A phenylalanine sat on a loop between a helix and a strand, in the middle of the site we are going to look at. It belonged to our target, a muconolactone isomerase domain-containing protein from Bacteroidota, and the binder was a nanobody. Every structure and every judgment about binding here was computed, not measured.

The target sequence: MNRIAVITTKYASNYPDVDFEALKQKEIPMVMKWKEEGIIENFFVRTDANGAMLFFKDMEMEQVANKIESLPFFPYLEKVEYIDLNKIF

The starting nanobody: EVQLVESGGGLVQPGGSLTLSCAASGSIDRIDYMAWYRQAPGKKRELVAGIDSDGRTKYMDSVKGRFTISRDNAKNSVYLQMNSLRAEDTAVYYCAARVWLRGLSRTLVHYWGQGTLVTVSS

Modelled complex:
């Protein structure tokens, strides 16, 4: 089974003029739609809030990257990694 | 790791031209996509222009016909030719790239440069 892990890194302190709470309110419905469509299996946020991990199913790398780049947080993500995975269980 | 380094920013009069350059270095297998973003004071960072590995380009509407993005795959570099500059083009310009890493199969990473300032003063 194909999975793509997306690992994001954010340092909100580097962007003191950005209203991340407002961006979050725009982002939540986009990600919830992906969950409803069944294309995200898991979503984790780091305990320090400085990043996230998302696990996409049955998608190509470019499709996943395009979805991530459409998110309101994307311009402020210091690094984004996309890793092709096989699900073992 | 990969680093992106921008150059070519500066002070220019309205109607003037600048060429921005960005070189990627490090453990690169190949570059999937390169782009320029900009951020003016008090504004969101926004995509200005992008170019994929096939040379296909896209531009924000306000720069079409004035800006041209190009890439040199042998040098892992991207360029932004900016003509007919206006005061509203004043911003920090950031290089961005999606890069397939050398030595790691099927690992794609998005990196940012540190930015270069473009000031268009009347």
């Amino acid at each position: 089974m194909n999975r793509i892990a997306v690992i994001t890194t954010k340092y909100a302190s580097n962007y003191p003029d950005v209203d991340f709470e407002a961006l979050k309110q725009k982002e939540i419905p986009m990600v919830m739609k992906w969950k409803e469509e069944g294309i995200i299996e898991n979503f984790f946020v780091r305990t320090d809030a400085n990043g996230a991990m998302l696990f996409f199913k049955d998608m190509e790398m470019e499709q996943v990257a395009n979805k991530i780049e459409s998110l309101p947080f994307f311009p402020y993500l210091e690094k984004v990694e996309y890793i092709d995975l096989n699900k073992i269980f | 790791e990969v680093q992106l380094v921008e150059s070519g920013g500066g002070l220019v009069q309205p109607g003037g031209s600048l060429t921005l350059s960005c070189a990627a270095s490090g453990s690169i297998d190949r570059i999937d996509y390169m782009a320029w973003y900009r951020q003016a004071p008090g504004k969101k960072r926004e995509l200005v222009a992008g170019i994929d590995s096939d040379g296909r380009t896209k531009y924000m509407d306000s720069v079409k016909g004035r800006f041209t993005i190009s890439r040199d795959n042998a040098k892992n570099s991207v360029y932004l030719q900016m003509n007919s500059l206006r005061a509203e083009d004043t911003a920090v310009y950031y290089c961005a790239a999606r890069v397939w890493l050398r030595g790691l199969s099927r690992t794609l990473v998005h990196y940012w440069g540190q930015g270069t300032l473009v000031t268009v003063s009347s």

Residues are numbered sequentially along each chain, not by an antibody scheme. In the starting model, the binder's CDR3 loop lay along the target's strand, with Arg106, Leu108 and His110 making backbone hydrogen bonds to target Asp84, Tyr82 and Val80. Binder Arg98 and Trp100 reached the helix, while His110 and framework Trp112 rested against that target phenylalanine, Phe74. Each round began from the best design so far, which we will call the parent sequence.

## Round 1: R98K

The substitution R98K, in CDR3, was inferior to the parent sequence by the score. Arginine had rested on target Ala65 and formed a salt bridge with Glu69. Lysine kept the bridge but lay against Glu69 instead of Ala65. Elsewhere, binder Trp112 lost target Phe74, and binder Arg45 gained target Tyr15. Positive charge alone was apparently not enough.

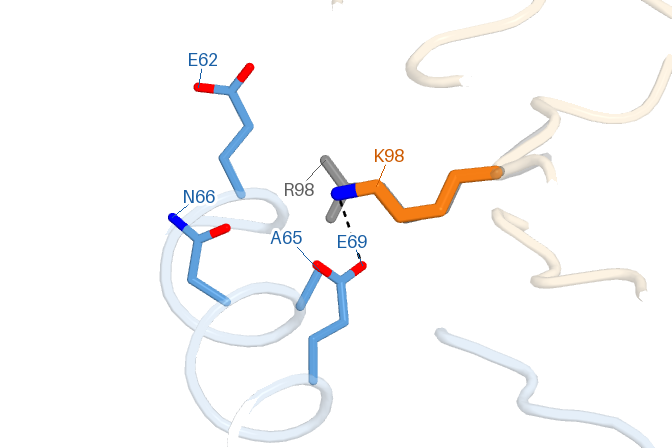
R98K, with the old side chain in gray, the new one in orange, and target Glu62, Ala65, Asn66 and Glu69 in blue. Here and below, any dashes link polar atoms that lie close in one sampled model; the text counts only contacts that most of the models share.

## Round 2: D29F

In CDR1, D29F left the score about level. Neither aspartate nor phenylalanine made steady contact with the target, and the parent sequence stayed.

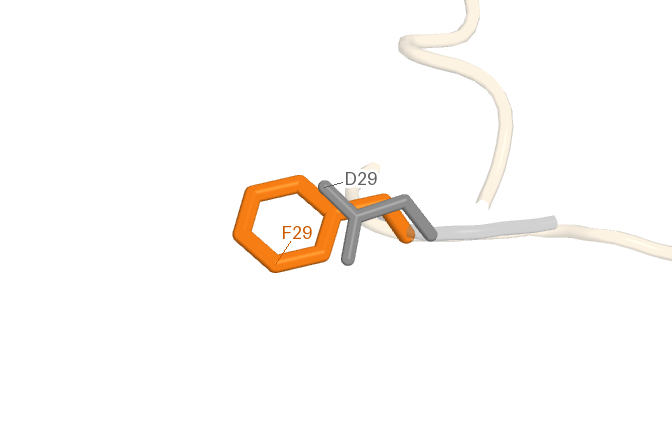
D29F, with no target residue near enough to draw.

## Round 3: R106W

By the score, R106W in CDR3 was inferior. Tryptophan preserved the backbone hydrogen bond and the packing with target Asp84, but a neutral ring could not replace arginine's salt bridge. That lost charge pair was the likely cost.

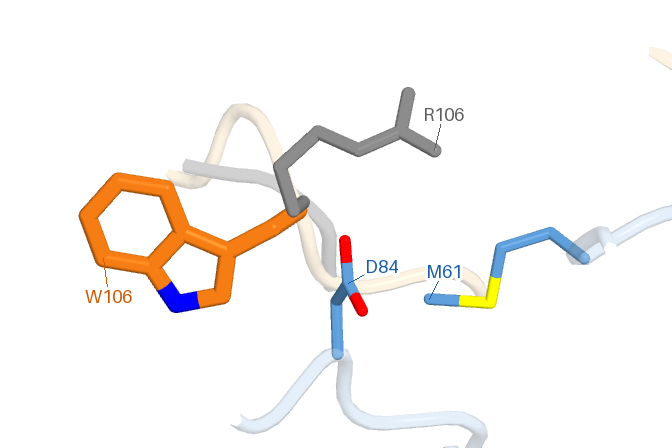
R106W beside target Met61 and Asp84.

## Round 4: R98Q

R98Q also proved inferior by the score. The variant could not be docked with confidence, so its contacts were unknown. Glutamine carries no charge, and giving up the salt bridge to target Glu69 was a plausible cause.

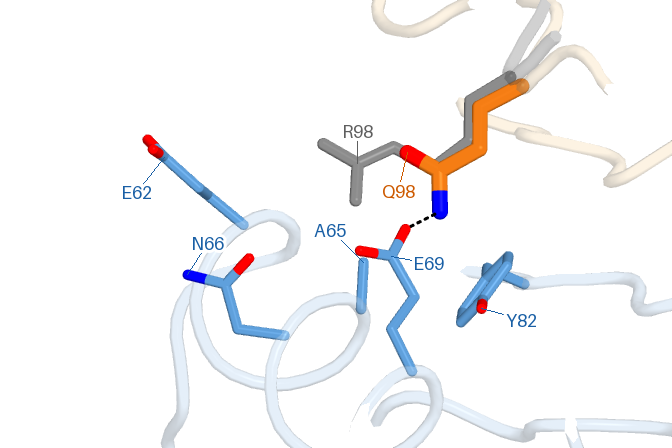
R98Q with target Glu62, Ala65, Asn66, Glu69 and Tyr82.

## Round 5: R98E and L108T

Together, R98E and L108T were far inferior by the score, and no reliable pose emerged. Glutamate would have faced target Glu69 with a like charge, and threonine would have offered target Tyr82 less nonpolar surface than leucine. Either could have contributed.

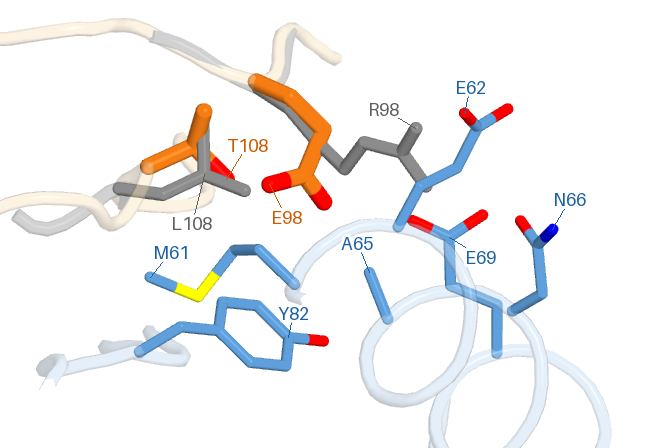
R98E and L108T laid onto the earlier design's pose, with target Met61, Glu62, Ala65, Glu69 and Tyr82.

## Round 6: L108M

L108M, in CDR3, was superior by the score. Like leucine, methionine lay against target Tyr82 and paired with its backbone, but it also reached target Met61. The longer, flexible side chain seemed to link the strand and the helix, and it entered the parent sequence.

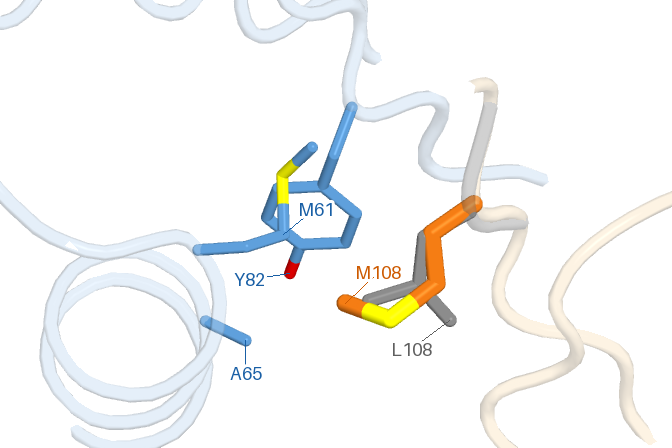
L108M among target Met61, Ala65 and Tyr82.

## Round 7: M108F and H110I

The pair M108F and H110I came out far inferior by the score. The pose shifted along the target's strand: binder position 108 changed its backbone partner from Tyr82 to Val80, and position 110 from Val80 to Glu78. Binder Arg98 lost target Ala65, along with a hydrogen bond it had made to Asn66 in the parent sequence. The new side chains may have fitted the old alignment poorly, though neither was tested alone.

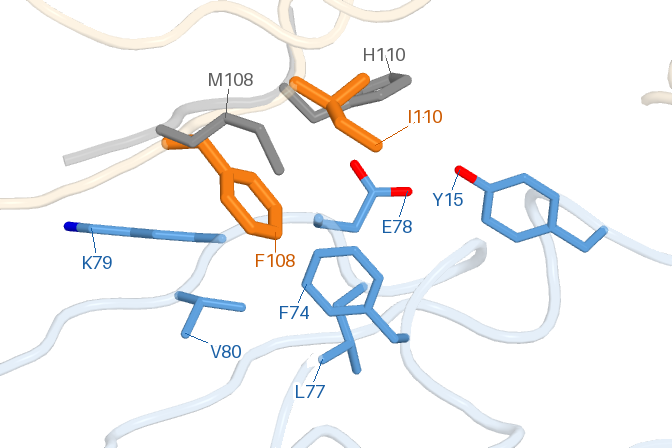
M108F and H110I, with the old binder laid onto the new pose, near target Phe74, Glu78 and Val80.

## Round 8: T107Y and H110Y

T107Y with H110Y, both in CDR3, scored about the same as the parent sequence. Binder Thr107 had only grazed the strand, whereas tyrosine lay against target Glu81 and Ile83 and hydrogen-bonded to Glu81. Binder Tyr110 kept histidine's contacts and added target Glu69. The extra contacts brought no evident benefit, for reasons they did not reveal, and neither substitution was kept.

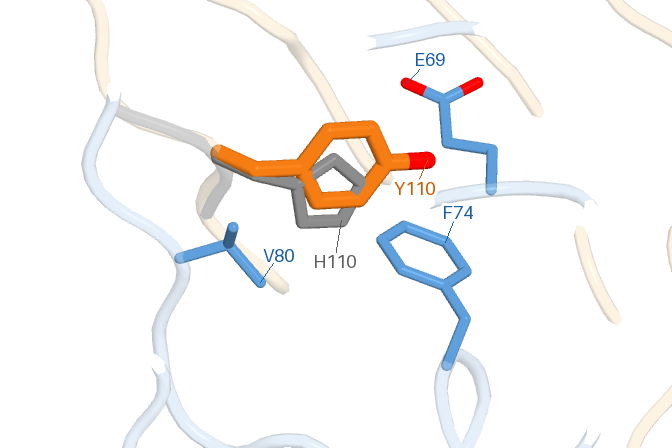
H110Y beside target Glu69, Phe74 and Val80.

## Round 9: D32S and W100Y

Combining D32S in CDR1 with W100Y in CDR3 gave a design superior by the score. Binder Asp32 had held a negative charge near target Glu62, and serine replaced that with a hydrogen bond. Tyr100 kept tryptophan's contact with target Met61 and also hydrogen-bonded to Glu62, while binder Arg98 gained a salt bridge to the same glutamate. A better setting for that charge probably explained the gain. Both substitutions went forward, sharing the credit.

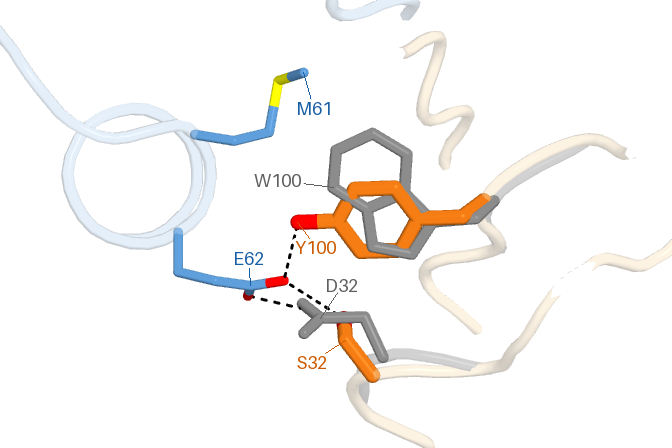
D32S and W100Y with target Met61 and Glu62.

## Round 10: R56S and H110F

With R56S and H110F, the design was superior by the score, and both joined the parent sequence. Binder position 56, in CDR2, had no steady contact before or after. Phe110 retained the packing on target Phe74 and the backbone bond to Val80, and added Glu69; binder Tyr100 also settled against target Glu62. A nonpolar ring next to Phe74 was the more visible explanation, but a contribution from R56S could not be excluded.

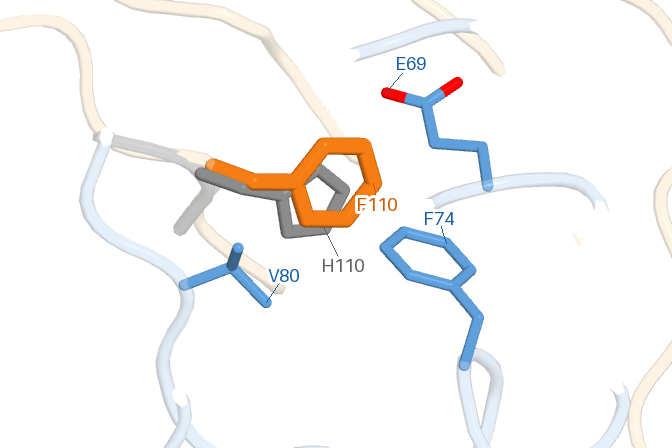
H110F with target Glu69, Phe74 and Val80.

## Round 11: Y33N and R102A

The score hardly moved for Y33N and R102A, and neither was kept. In CDR1, Tyr33 had only brushed target Glu69, and asparagine made no lasting contact. Position 102, in CDR3, engaged the target in neither form, so there seemed little to lose.

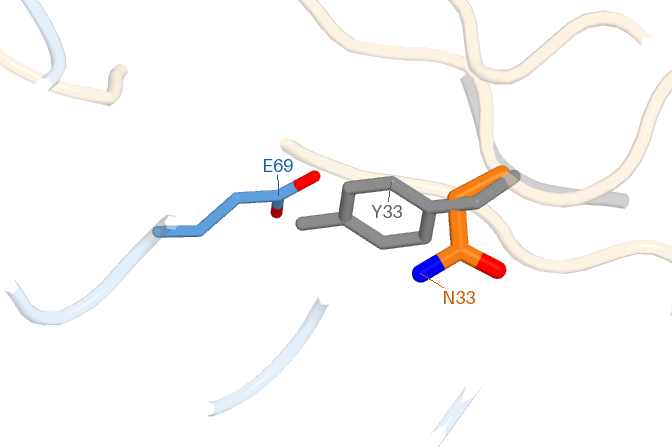
Y33N near target Glu69.

## Round 12: Y100W and T107L

Y100W together with T107L was inferior by the score. Tryptophan still touched target Met61 and hydrogen-bonded to Glu62, but lacked tyrosine's packing against that glutamate. New contacts from binder Leu107 to target Ile83, and from binder Tyr37 to target Phe74, did not compensate. Tyrosine may have fitted the helix better, although the two substitutions were not separated.

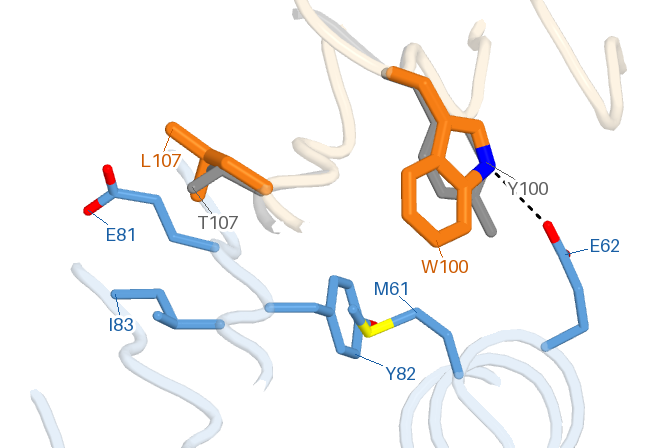
Y100W and T107L with target Met61, Glu62, Glu81, Tyr82 and Ile83.

## Round 13: F110L

On its own, F110L was inferior to the parent sequence by the score. Leucine kept target Phe74 and the backbone bond to Val80, and now leaned on Val80 too, but it no longer reached Glu69. Binder Tyr100 also lost its packing against target Glu62. Despite some contacts gained by the framework, the larger, flat ring appeared to fill this space better.

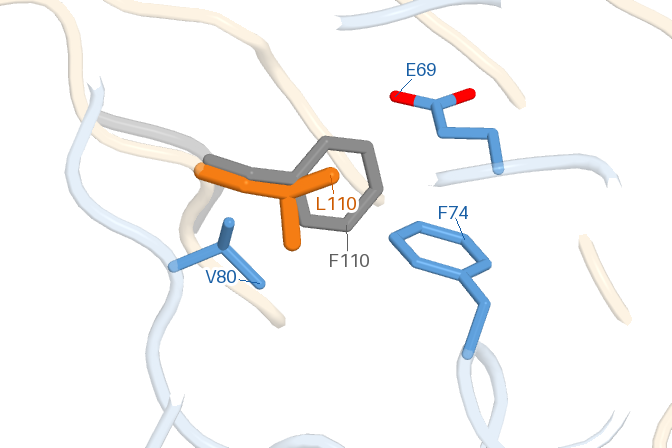
F110L beside target Glu69, Phe74 and Val80.

## Round 14: Y33L and R98I

Y33L plus R98I yielded a design far inferior by the score, with no trustworthy pose. Binder Arg98 had been bridging target Glu62 and Glu69, hydrogen-bonding to Asn66 and resting on Ala65. Isoleucine could supply none of those polar interactions, which made it the likelier cause, though Y33L was not tested separately.

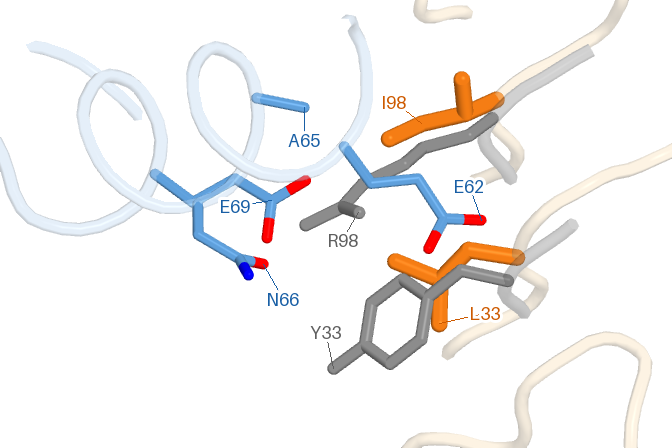
Y33L and R98I with target Glu62, Ala65, Asn66 and Glu69.

## Round 15: D54G

D54G, in CDR2, was on a par with the parent sequence and was not adopted. Neither aspartate nor glycine held a contact with the target.

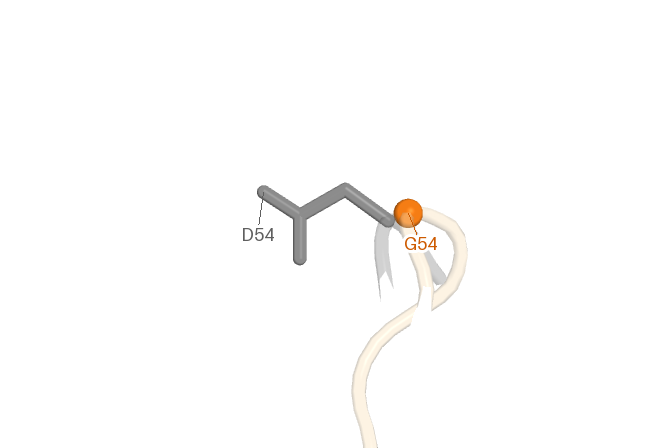
D54G, with no target residue close enough to show.

## Round 16: L104P

L104P made no real difference to the score and was left behind. This CDR3 position had no steady partner with either residue. Nearby, binder Arg106 moved its packing from target Asp84 to Met61, so the loop seemed to accommodate proline with a small adjustment.

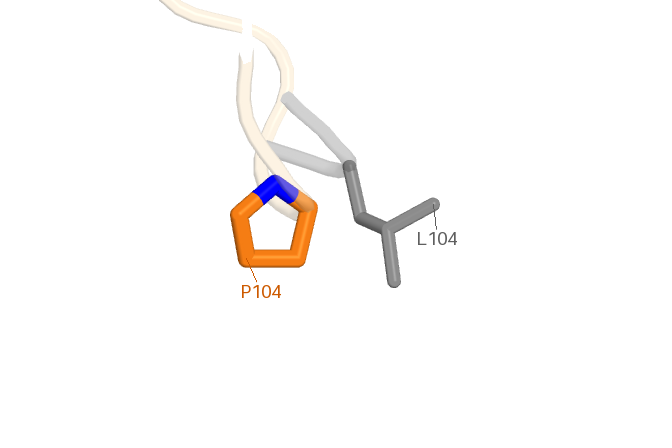
L104P, with no target residue within drawing range.

## Round 17: R98Y and T107L

By the score, R98Y with T107L was far inferior. Tyrosine lay against target Ala65, Glu69 and Tyr82 and hydrogen-bonded to Glu69, but arginine's salt bridges were gone. Binder Ser32 and Tyr100 lost their hydrogen bonds to target Glu62, and Tyr100 also left Met61. Although binder Leu107 gained target Glu81 and Ile83, the added packing apparently could not make up for the disrupted polar network.

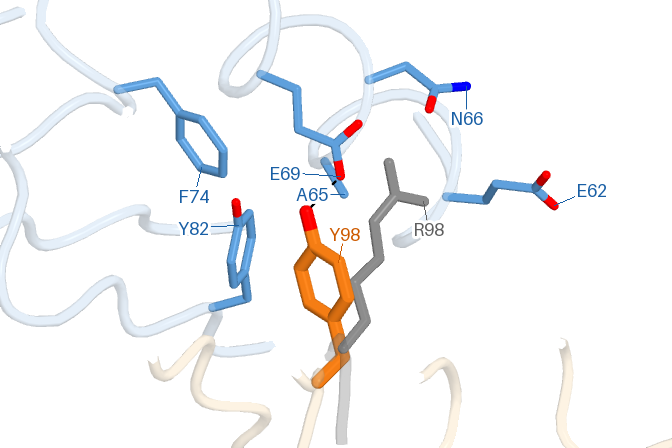
R98Y among target Glu62, Ala65, Asn66, Glu69, Phe74 and Tyr82.

## Round 18: Y33N and D54G

Pairing Y33N with D54G left the score essentially unchanged. Binder position 33 traded a faint touch on target Glu69 for one on Glu62, and position 54 still had no steady partner. The parent sequence stood.

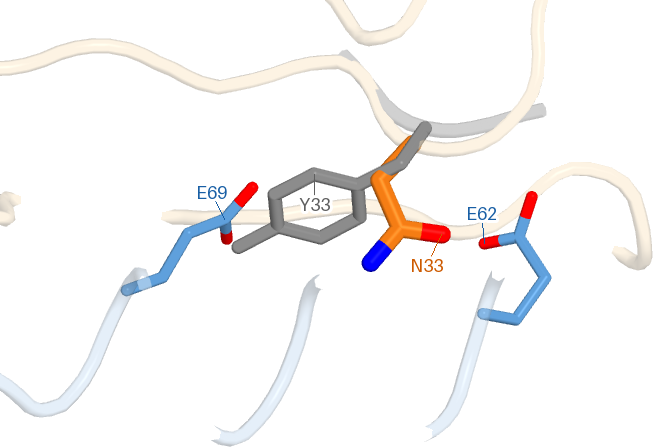
Y33N near target Glu62 and Glu69.

## Round 19: Y33N

Y33N alone roughly matched the parent sequence by the score and was not retained. Asparagine again skimmed target Glu62 where tyrosine had skimmed Glu69, consistent with a position at the rim of the interface.

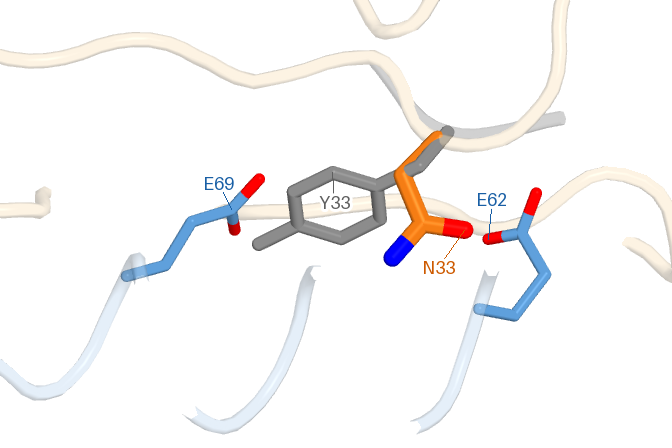
Y33N with target Glu62 and Glu69.

## The design and its lessons

The best design came from round 10 and carried D32S, R56S, W100Y, L108M and H110F. It was far superior to the start by the score, and its interface was predicted with confidence.

Its sequence: EVQLVESGGGLVQPGGSLTLSCAASGSIDRISYMAWYRQAPGKKRELVAGIDSDGSTKYMDSVKGRFTISRDNAKNSVYLQMNSLRAEDTAVYYCAARVYLRGLSRTMVFYWGQGTLVTVSS

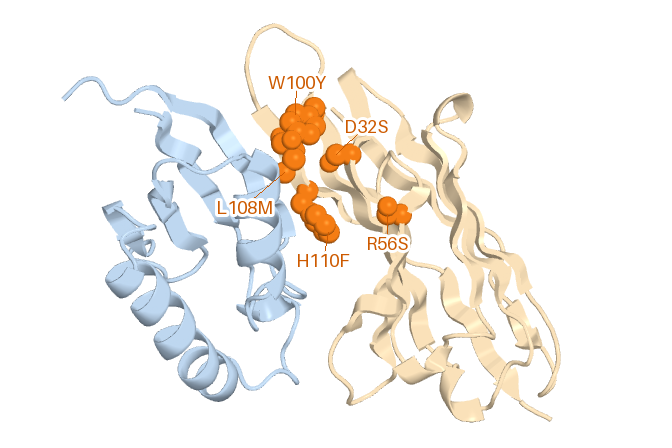
The final complex, with the target in pale blue, the binder in pale orange, and side chains that differ from the start as orange spheres.

So what did this target want? Along its strand, the predictions favored a CDR3 whose positions 106, 108 and 110 paired with the backbone of target Asp84, Tyr82 and Val80. The preferred side chains were arginine at 106 for the charge of Asp84, flexible methionine at 108 to span Met61 and Tyr82, and phenylalanine at 110 between Glu69 and Phe74. Binder Val109 on the strand, and Arg45 and Trp112 on the adjoining target loop, completed the interface but were never varied.

On the acidic helix, the predictions favored arginine at binder position 98 over every replacement tried. They also favored the combination of a small, neutral hydrogen-bonding residue at 32 and tyrosine at 100, both directed at target Glu62.

The models argued against acidic residues facing that helix, against giving up either arginine's salt bridges, against leucine in place of the ring at 110, and against the M108F and H110I pair that shifted the strand pairing. The substitutions tried at binder positions 29, 33, 54, 102 and 104 did little to predicted binding either way.